Student: The target is the plasmid stabilization system protein ParE from Flavobacterium: MEKRIVYTPSFENYLIDLITILFFEEYFSYIENAEKYVIALRDEIEKYIDVRQHYKTPKFLSQYGSYFIVVSLNNKTSWYVFFDQRDQRYLVQYITNNHMEEANSLTLS

The starting minibinder is: SEERRKTIIEYFKKRMKEQAKDDPEVSKIVKKAIKAFEDGDNERTLKLAAKLPSKFKNVLTNLVKIQ

Here is the predicted structure of the unmutated complex.
Amino acid sequence: MEKRIVYTPSFENYLIDLITILFFEEYFSYIENAEKYVIALRDEIEKYIDVRQHYKTPKFLSQYGSYFIVVSLNNKTSWYVFFDQRDQRYLVQYITNNHMEEANSLTLS
Amino acid sequence: SEERRKTIIEYFKKRMKEQAKDDPEVSKIVKKAIKAFEDGDNERTLKLAAKLPSKFKNVLTNLVKIQ
């Protein structure tokens, strides 16, 4: 069954902001590598949103969707991606990572 | 740093021009929006951005935000 993924405008803007943040904060020496990282992150979301475990979103984040998945590109950062689902259609609304205070309650054990 | 800010700005300008190169109407609007941005006319930049597909609009919005 073919999945259909839609990103909110705010989510798309966040990914562009992330390229800027990653380069500006010196996580990458070259902006091209910051962009490659963000492209890879989007690819991970699209690859795994229908196959990885969907966790129930905590109430304080429920405005961003009923579920979230966890994706990683390295062993230091876990990305938490929030969405609503109807059948094979996914509305992706929010993303955060394990280094943010809001993620402290997203323990998976 | 101001050097990294300039790098970010030049990178996204170049990227938008490359992404628009195969669509003459989009390319024309992108060039106008970049010119308005360079002139510091943020209102006109965002007005022109609203005429573009979201991938260009989002970039132009980010550029106005970081300058």

Tutor: None of these binders has been made or tested, so every structure and binding effect here is a prediction.

Student: What does R4K+R5M do in the binder's first helix?

Tutor: The starting design has no reliable placement on the target, so Arg4 and Arg5 have no assignable contacts. The pair ranks worse. Its placement is also uncertain, leaving no structural explanation.

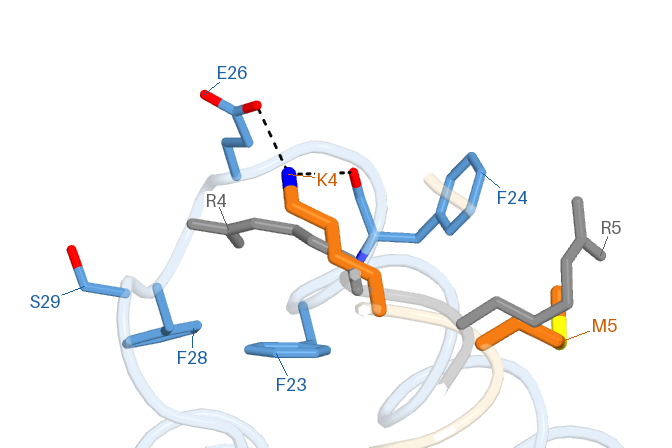
R4K+R5M near target Phe23, Phe24 and Glu26, with old side chains gray, new ones orange and target residues blue. Here and below, any dashes link polar atoms that lie close in one sampled model; the discussion ignores those that don't recur across predictions.

Student: What about T7Y, in the same helix?

Tutor: Thr7 has no established partners either. Tyrosine comes out behind the start in the prediction, with no dependable contacts to show why.

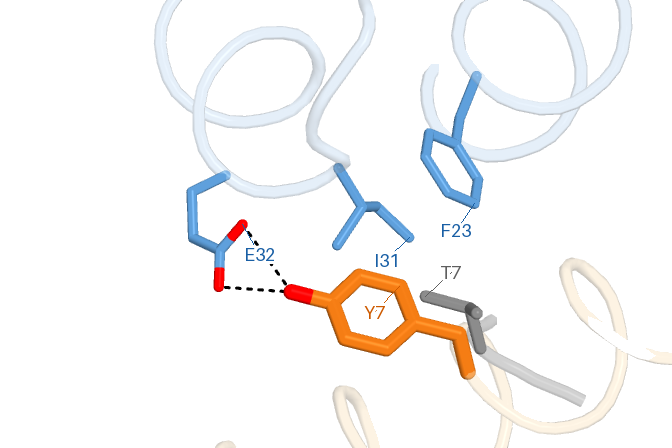
T7Y beside target Phe23, Ile31 and Glu32.

Student: And R4K by itself?

Tutor: Arg4's partners are still unknown. The substitution is predicted to weaken binding. Lysine keeps the positive charge, but the binder's position is too uncertain to show what is lost.

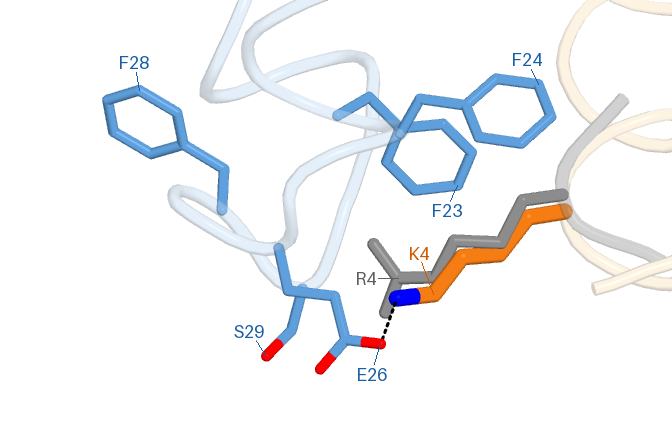
R4K with target Phe23, Phe24, Glu26 and Phe28.

Student: How does Y11R+V59M fare?

Tutor: Neither Tyr11 in the binder's first helix nor Val59 in its fourth has defined contacts. This design ranks worse and finds no convincing placement, so the cause stays open.

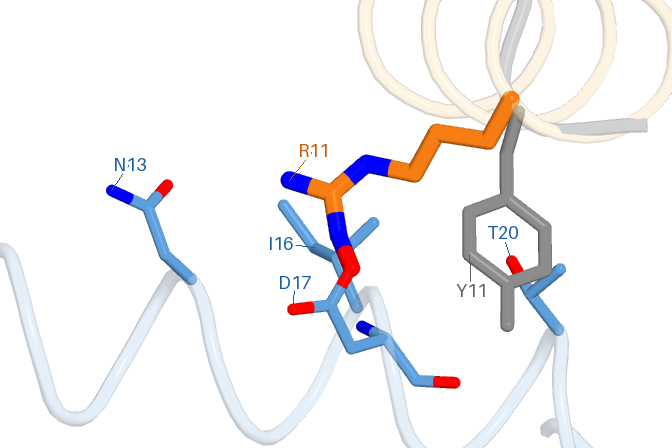
Y11R near target Asn13, Ile16, Asp17 and Thr20.

Student: What happens with K65R, in the fourth helix?

Tutor: Lys65 has no known partner, and the prediction is about level with the start. Arg65 forms a salt bridge with target Asp17, but pairing these opposite charges brings no evident gain. The start remains the working design.

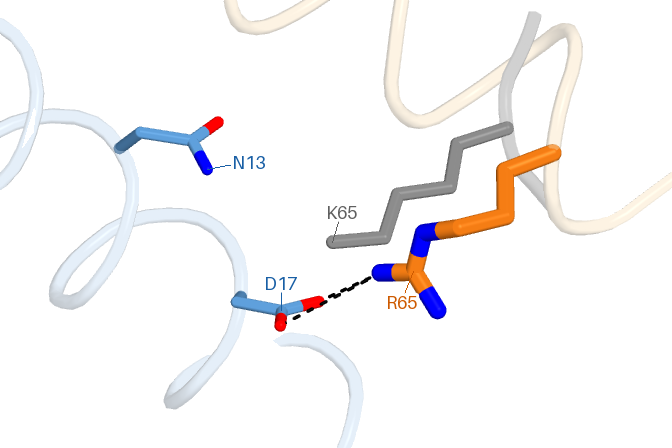
K65R beside target Asn13 and Asp17.

Student: And R4Q+F12H?

Tutor: Arg4 and Phe12, both in the binder's first helix, lack reliable contacts. The pair comes out behind in the prediction, and the complex is too poorly defined to blame either substitution.

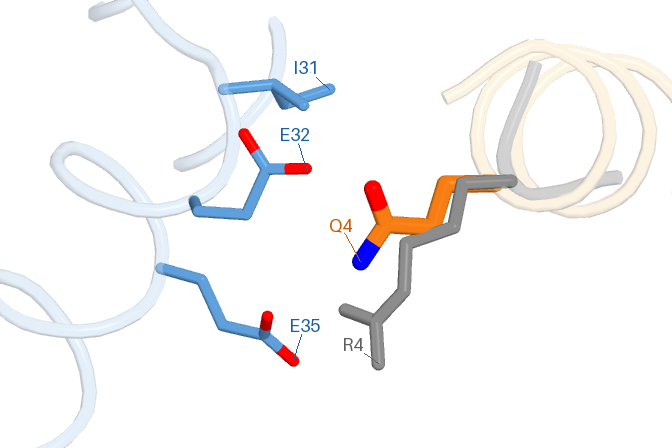
R4Q with target Ile31, Glu32 and Glu35.

Student: What does F12M do?

Tutor: Again, Phe12 has no assignable partner. Methionine is predicted to strengthen binding greatly, and this becomes the working design. The binder now has a defined position, although Met12 only grazes target Thr20. A flexible side chain may help the helix settle, but that faint contact doesn't explain so large a gain.

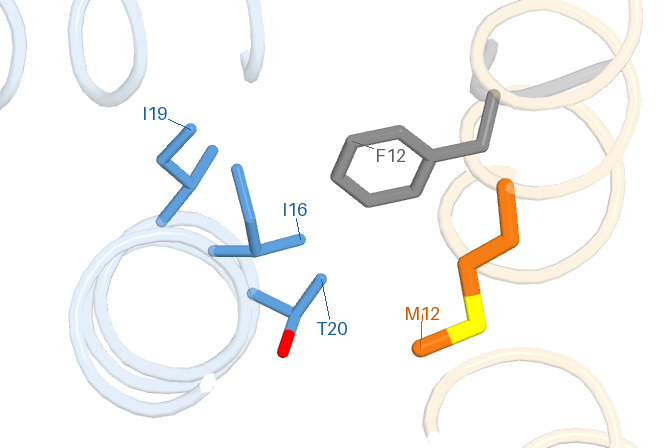
F12M near target Ile16, Ile19 and Thr20.

Student: From there, what about R4V+K55R?

Tutor: Binder Arg4 rests against target Phe23, Phe24 and Glu26 and hydrogen-bonds to the backbone of Phe23 and Phe28. Lys55, in the fourth helix, just brushes target Asn13. The design ranks far worse and loses its clear placement. Valine cannot make arginine's side-chain hydrogen bonds, a plausible cause, though K55R may contribute.

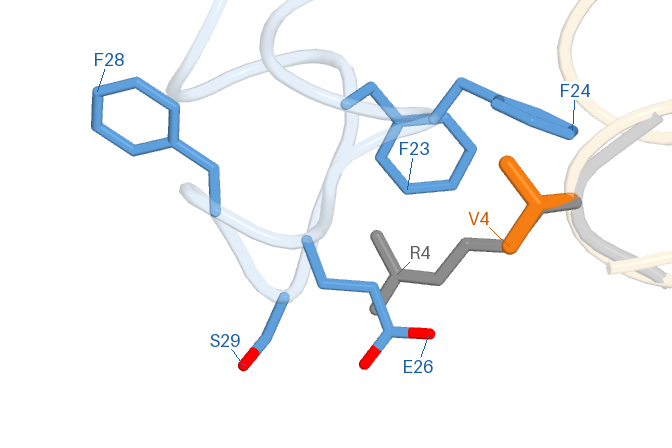
R4V beside target Phe23, Phe24, Glu26 and Phe28.

Student: How about T7W+Y11D?

Tutor: Binder Thr7 lies against target Phe23 and Ile31. Binder Tyr11 contacts target Ile19, Ile31 and Glu35, hydrogen-bonding to that glutamate. The pair is predicted to weaken binding sharply, and no reliable complex emerges. Aspartate may repel Glu35, while tryptophan may crowd threonine's space.

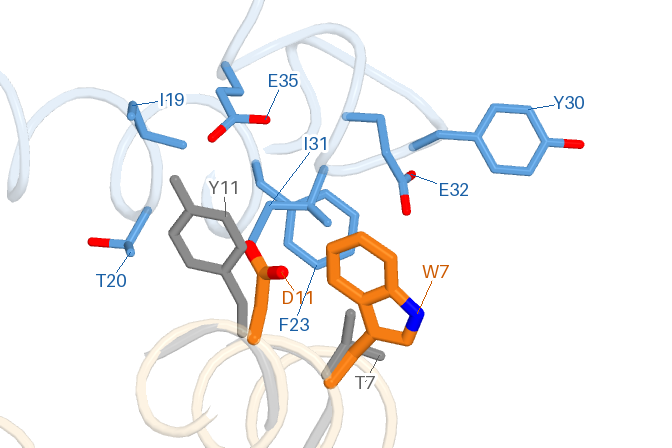
T7W+Y11D among target Ile19, Phe23, Ile31 and Glu35.

Student: What does R4K do now that Met12 is present?

Tutor: It replaces the arginine bonded to the backbone of target Phe23 and Phe28. The design comes out far behind in the prediction, with its position unresolved. Charge alone seems insufficient here, perhaps because arginine's broad tip can bridge backbone oxygens more readily than lysine's single amine.

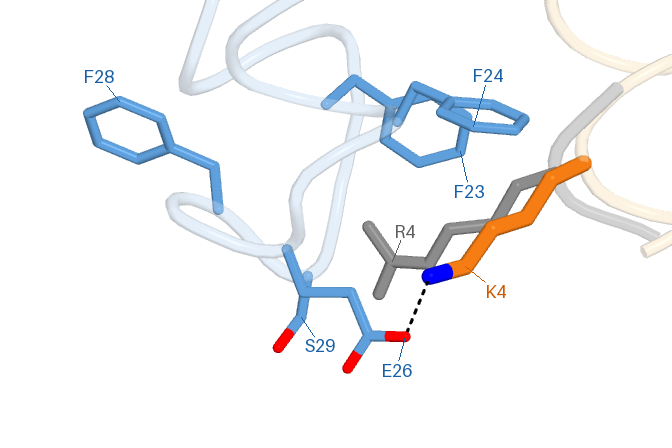
R4K near target Phe23, Phe24, Glu26 and Phe28.

Student: And R4L+T7V?

Tutor: Binder Arg4 holds the target backbone, while Thr7 meets target Phe23 and Ile31. This pair ranks far worse and has no trustworthy placement. Both substitutions remove polar groups, so lost hydrogen bonding may matter, but their effects aren't separated.

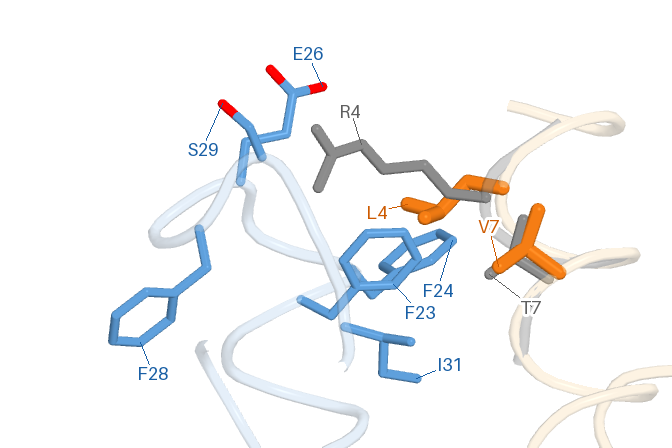
R4L+T7V with target Phe23, Phe24, Glu26 and Ile31.

Student: What comes of S1M+Y11N?

Tutor: Ser1, at the binder's tip, skims target Phe24, and Tyr11 sits against target Ile19, Ile31 and Glu35. Binding is predicted to weaken greatly. The binder adopts a different position, with Asn11 against target Thr20 and Met1 making no consistent contact. Asparagine is probably too small and polar to replace the ring against the isoleucines.

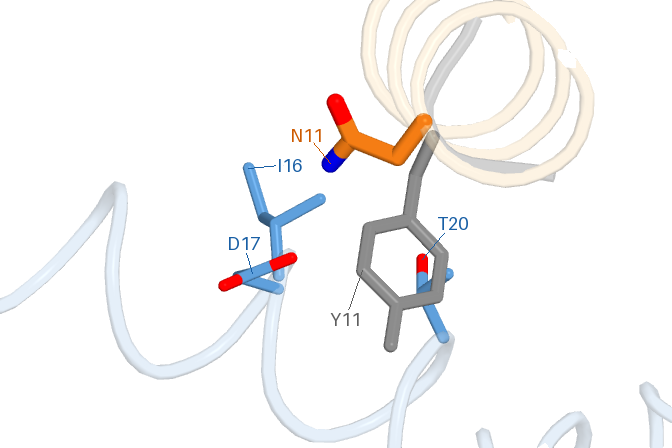
Y11N near target Ile16, Asp17 and Thr20.

Student: And Y11H+N62V?

Tutor: Binder Tyr11 hydrogen-bonds to target Glu35, and Asn62, in the fourth helix, to target Asp17. The design ranks far worse, without a settled position. Histidine has less reach than tyrosine and valine has no polar group, so both bonds may be lost.

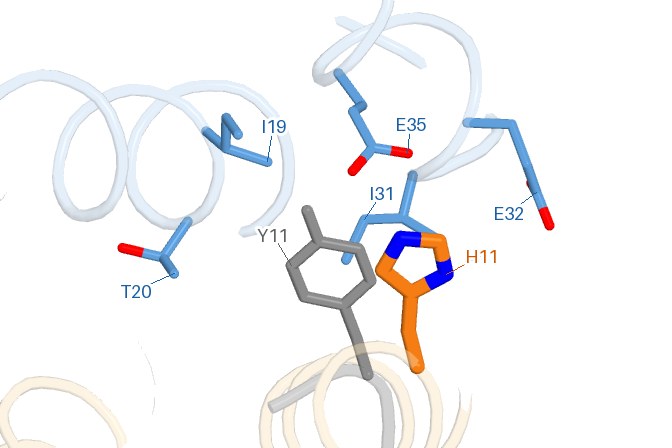
Y11H beside target Ile19, Ile31 and Glu35.

Student: What about R4K+N58H?

Tutor: Binder Arg4 has its bonds to the target backbone. Asn58, in the fourth helix, touches target Asn13 and hydrogen-bonds to Asp17. The pair comes out ahead in the prediction and becomes the working design.

Lys4 lies against target Phe23, Phe24 and Glu26, forming a salt bridge with Glu26. His58 keeps asparagine's contacts and also presses against Asp17, while binder Met12 gains contact with target Ile16. Since R4K alone ranks far worse, His58 makes the difference when Lys4 is present, perhaps because its ring covers more surface while preserving the hydrogen bond. Whether lysine itself helps is unknown.

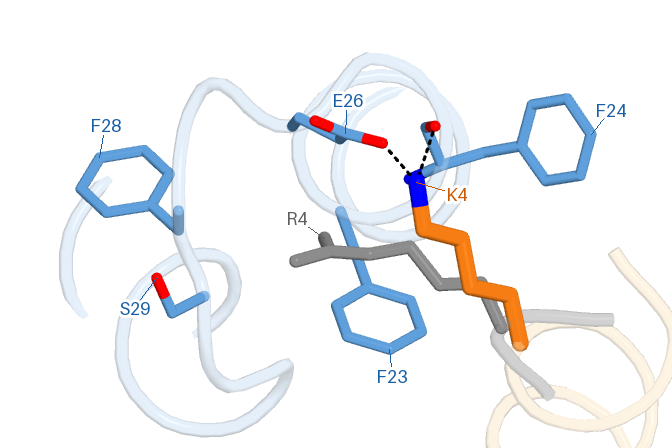
R4K with target Phe23, Phe24, Glu26 and Phe28.

Student: How does K65A fare?

Tutor: Binder Lys65 has no persistent contact with the target. The prediction is essentially unchanged, and the working design keeps lysine. Alanine finds no steady partner either, suggesting that this position matters little.

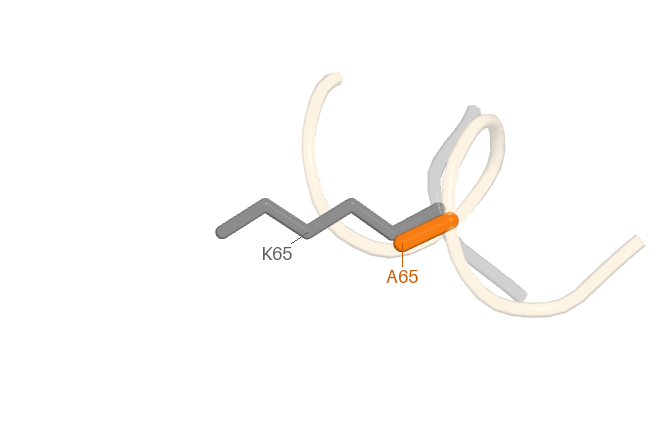
K65A, with no target residue close enough to be drawn.

Student: And T7M+Y11R?

Tutor: Binder Thr7 touches target Phe23 and Ile31, and Tyr11 meets target Ile19, Ile31 and Glu35. The pair is predicted to weaken binding greatly, and the placement becomes uncertain. Arginine could pair with Glu35 in principle, but it may cover the isoleucines poorly, and methionine may be too long for position 7.

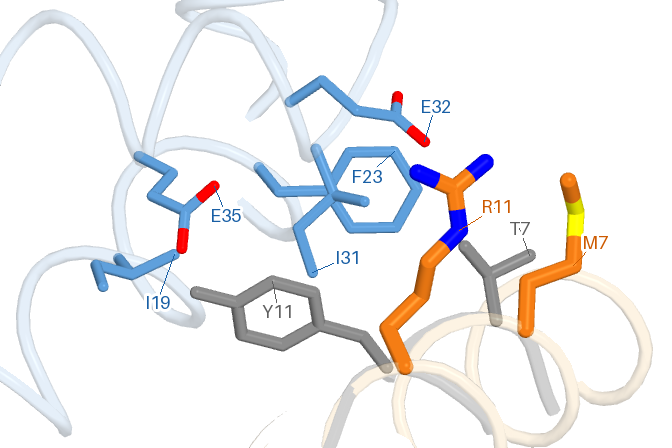
T7M+Y11R among target Ile19, Phe23, Ile31 and Glu35.

Student: What does K4V+S54N do?

Tutor: Binder Lys4 contacts target Phe23 and Phe24 and pairs with Glu26. Ser54, in the fourth helix, hydrogen-bonds to target Asn13. The design comes out far behind in the prediction, with no reliable placement. Valine lacks lysine's reach and charge, a likely cost, although S54N could share the blame.

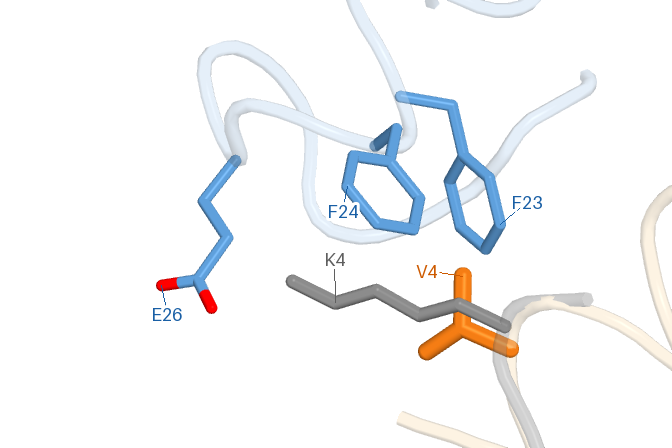
K4V near target Phe23, Phe24 and Glu26.

Student: How about M12W+R15W, in the first helix?

Tutor: Binder Met12 rests on target Ile16 and Thr20, while Arg15 only grazes target Ile16 and Glu35. The pair ranks better and becomes the working design.

Trp12 lies against target Ile16 and Ile19 and hydrogen-bonds to Thr20. Binder Trp15 and His58 now both press on Ile16, though binder Ser54 loses its bond to Asn13. The broad rings probably bury the isoleucines more fully, and tryptophan's ring NH suits the neighboring threonine. Neither substitution can be credited alone, but Trp12's fit argues against bulk alone being Phe12's problem.

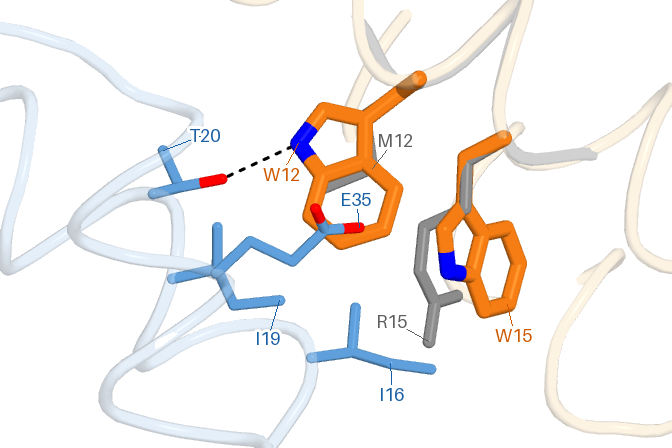
M12W+R15W beside target Ile16, Ile19, Thr20 and Glu35.

Student: What happens with I8K+H58Y?

Tutor: Ile8, in the binder's first helix, nestles against target Thr20, Phe23 and Phe24. Binder His58 touches target Asn13, Ile16 and Asp17, hydrogen-bonding to the aspartate. Binding is predicted to weaken sharply, and no clear placement survives. Lysine would bring a charge into a largely nonpolar patch, and tyrosine may be too long to keep histidine's bond. Either could be responsible.

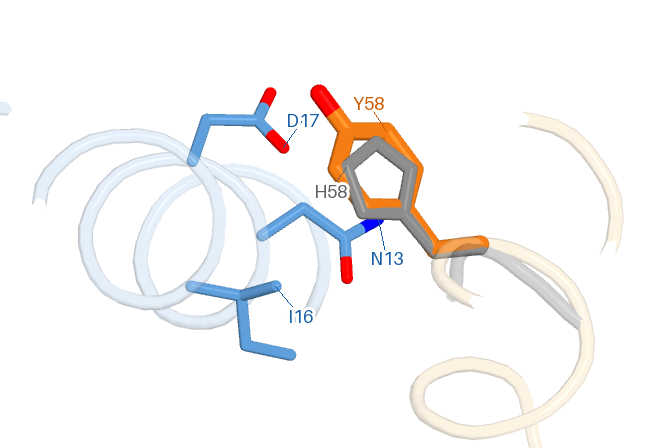
H58Y with target Asn13, Ile16 and Asp17.

Student: Which design ranks best overall?

Tutor: The working design, carrying R4K+F12W+R15W+N58H relative to the start. It ranks far better than the start, and its interface is predicted with confidence.

Its sequence is: SEEKRKTIIEYWKKWMKEQAKDDPEVSKIVKKAIKAFEDGDNERTLKLAAKLPSKFKHVLTNLVKIQ

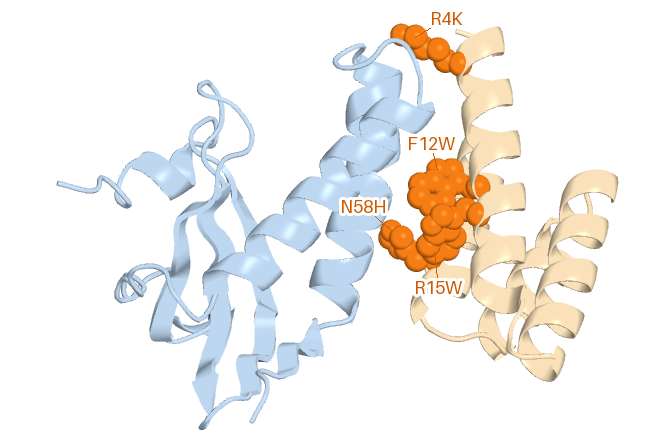
The whole final complex, with the target pale blue, the binder pale orange and side chains that differ from the start as orange spheres.

Student: So what does this target want from a binder?

Tutor: The predictions favor covering its nonpolar patch and making polar bonds around the edges. On the binder's first helix, that means a small Thr7 against target Phe23 and Ile31, and a hydrophobic Ile8 against target Thr20, Phe23 and Phe24. Binder Tyr11 offers a ring to target Ile19 and Ile31 and a hydrogen bond to Glu35. Large aromatics at positions 12 and 15 cover target Ile16, with Trp12 also bonding to Thr20. Position 4 favors a long, positive side chain beside target Phe23, Phe24 and Glu26: arginine, or lysine when His58 accompanies it.

On the binder's fourth helix, His58 and Asn62 supply hydrogen bonds to target Asp17, and Val59 adds nonpolar contact with target Ile16. Position 65 appears tolerant.

The predictions disfavor designs that put a short or neutral residue at position 4, enlarge Thr7, charge position 8, replace Tyr11 or disturb the bonds to target Asp17. Those warnings come from paired substitutions, so each is less certain for a single position.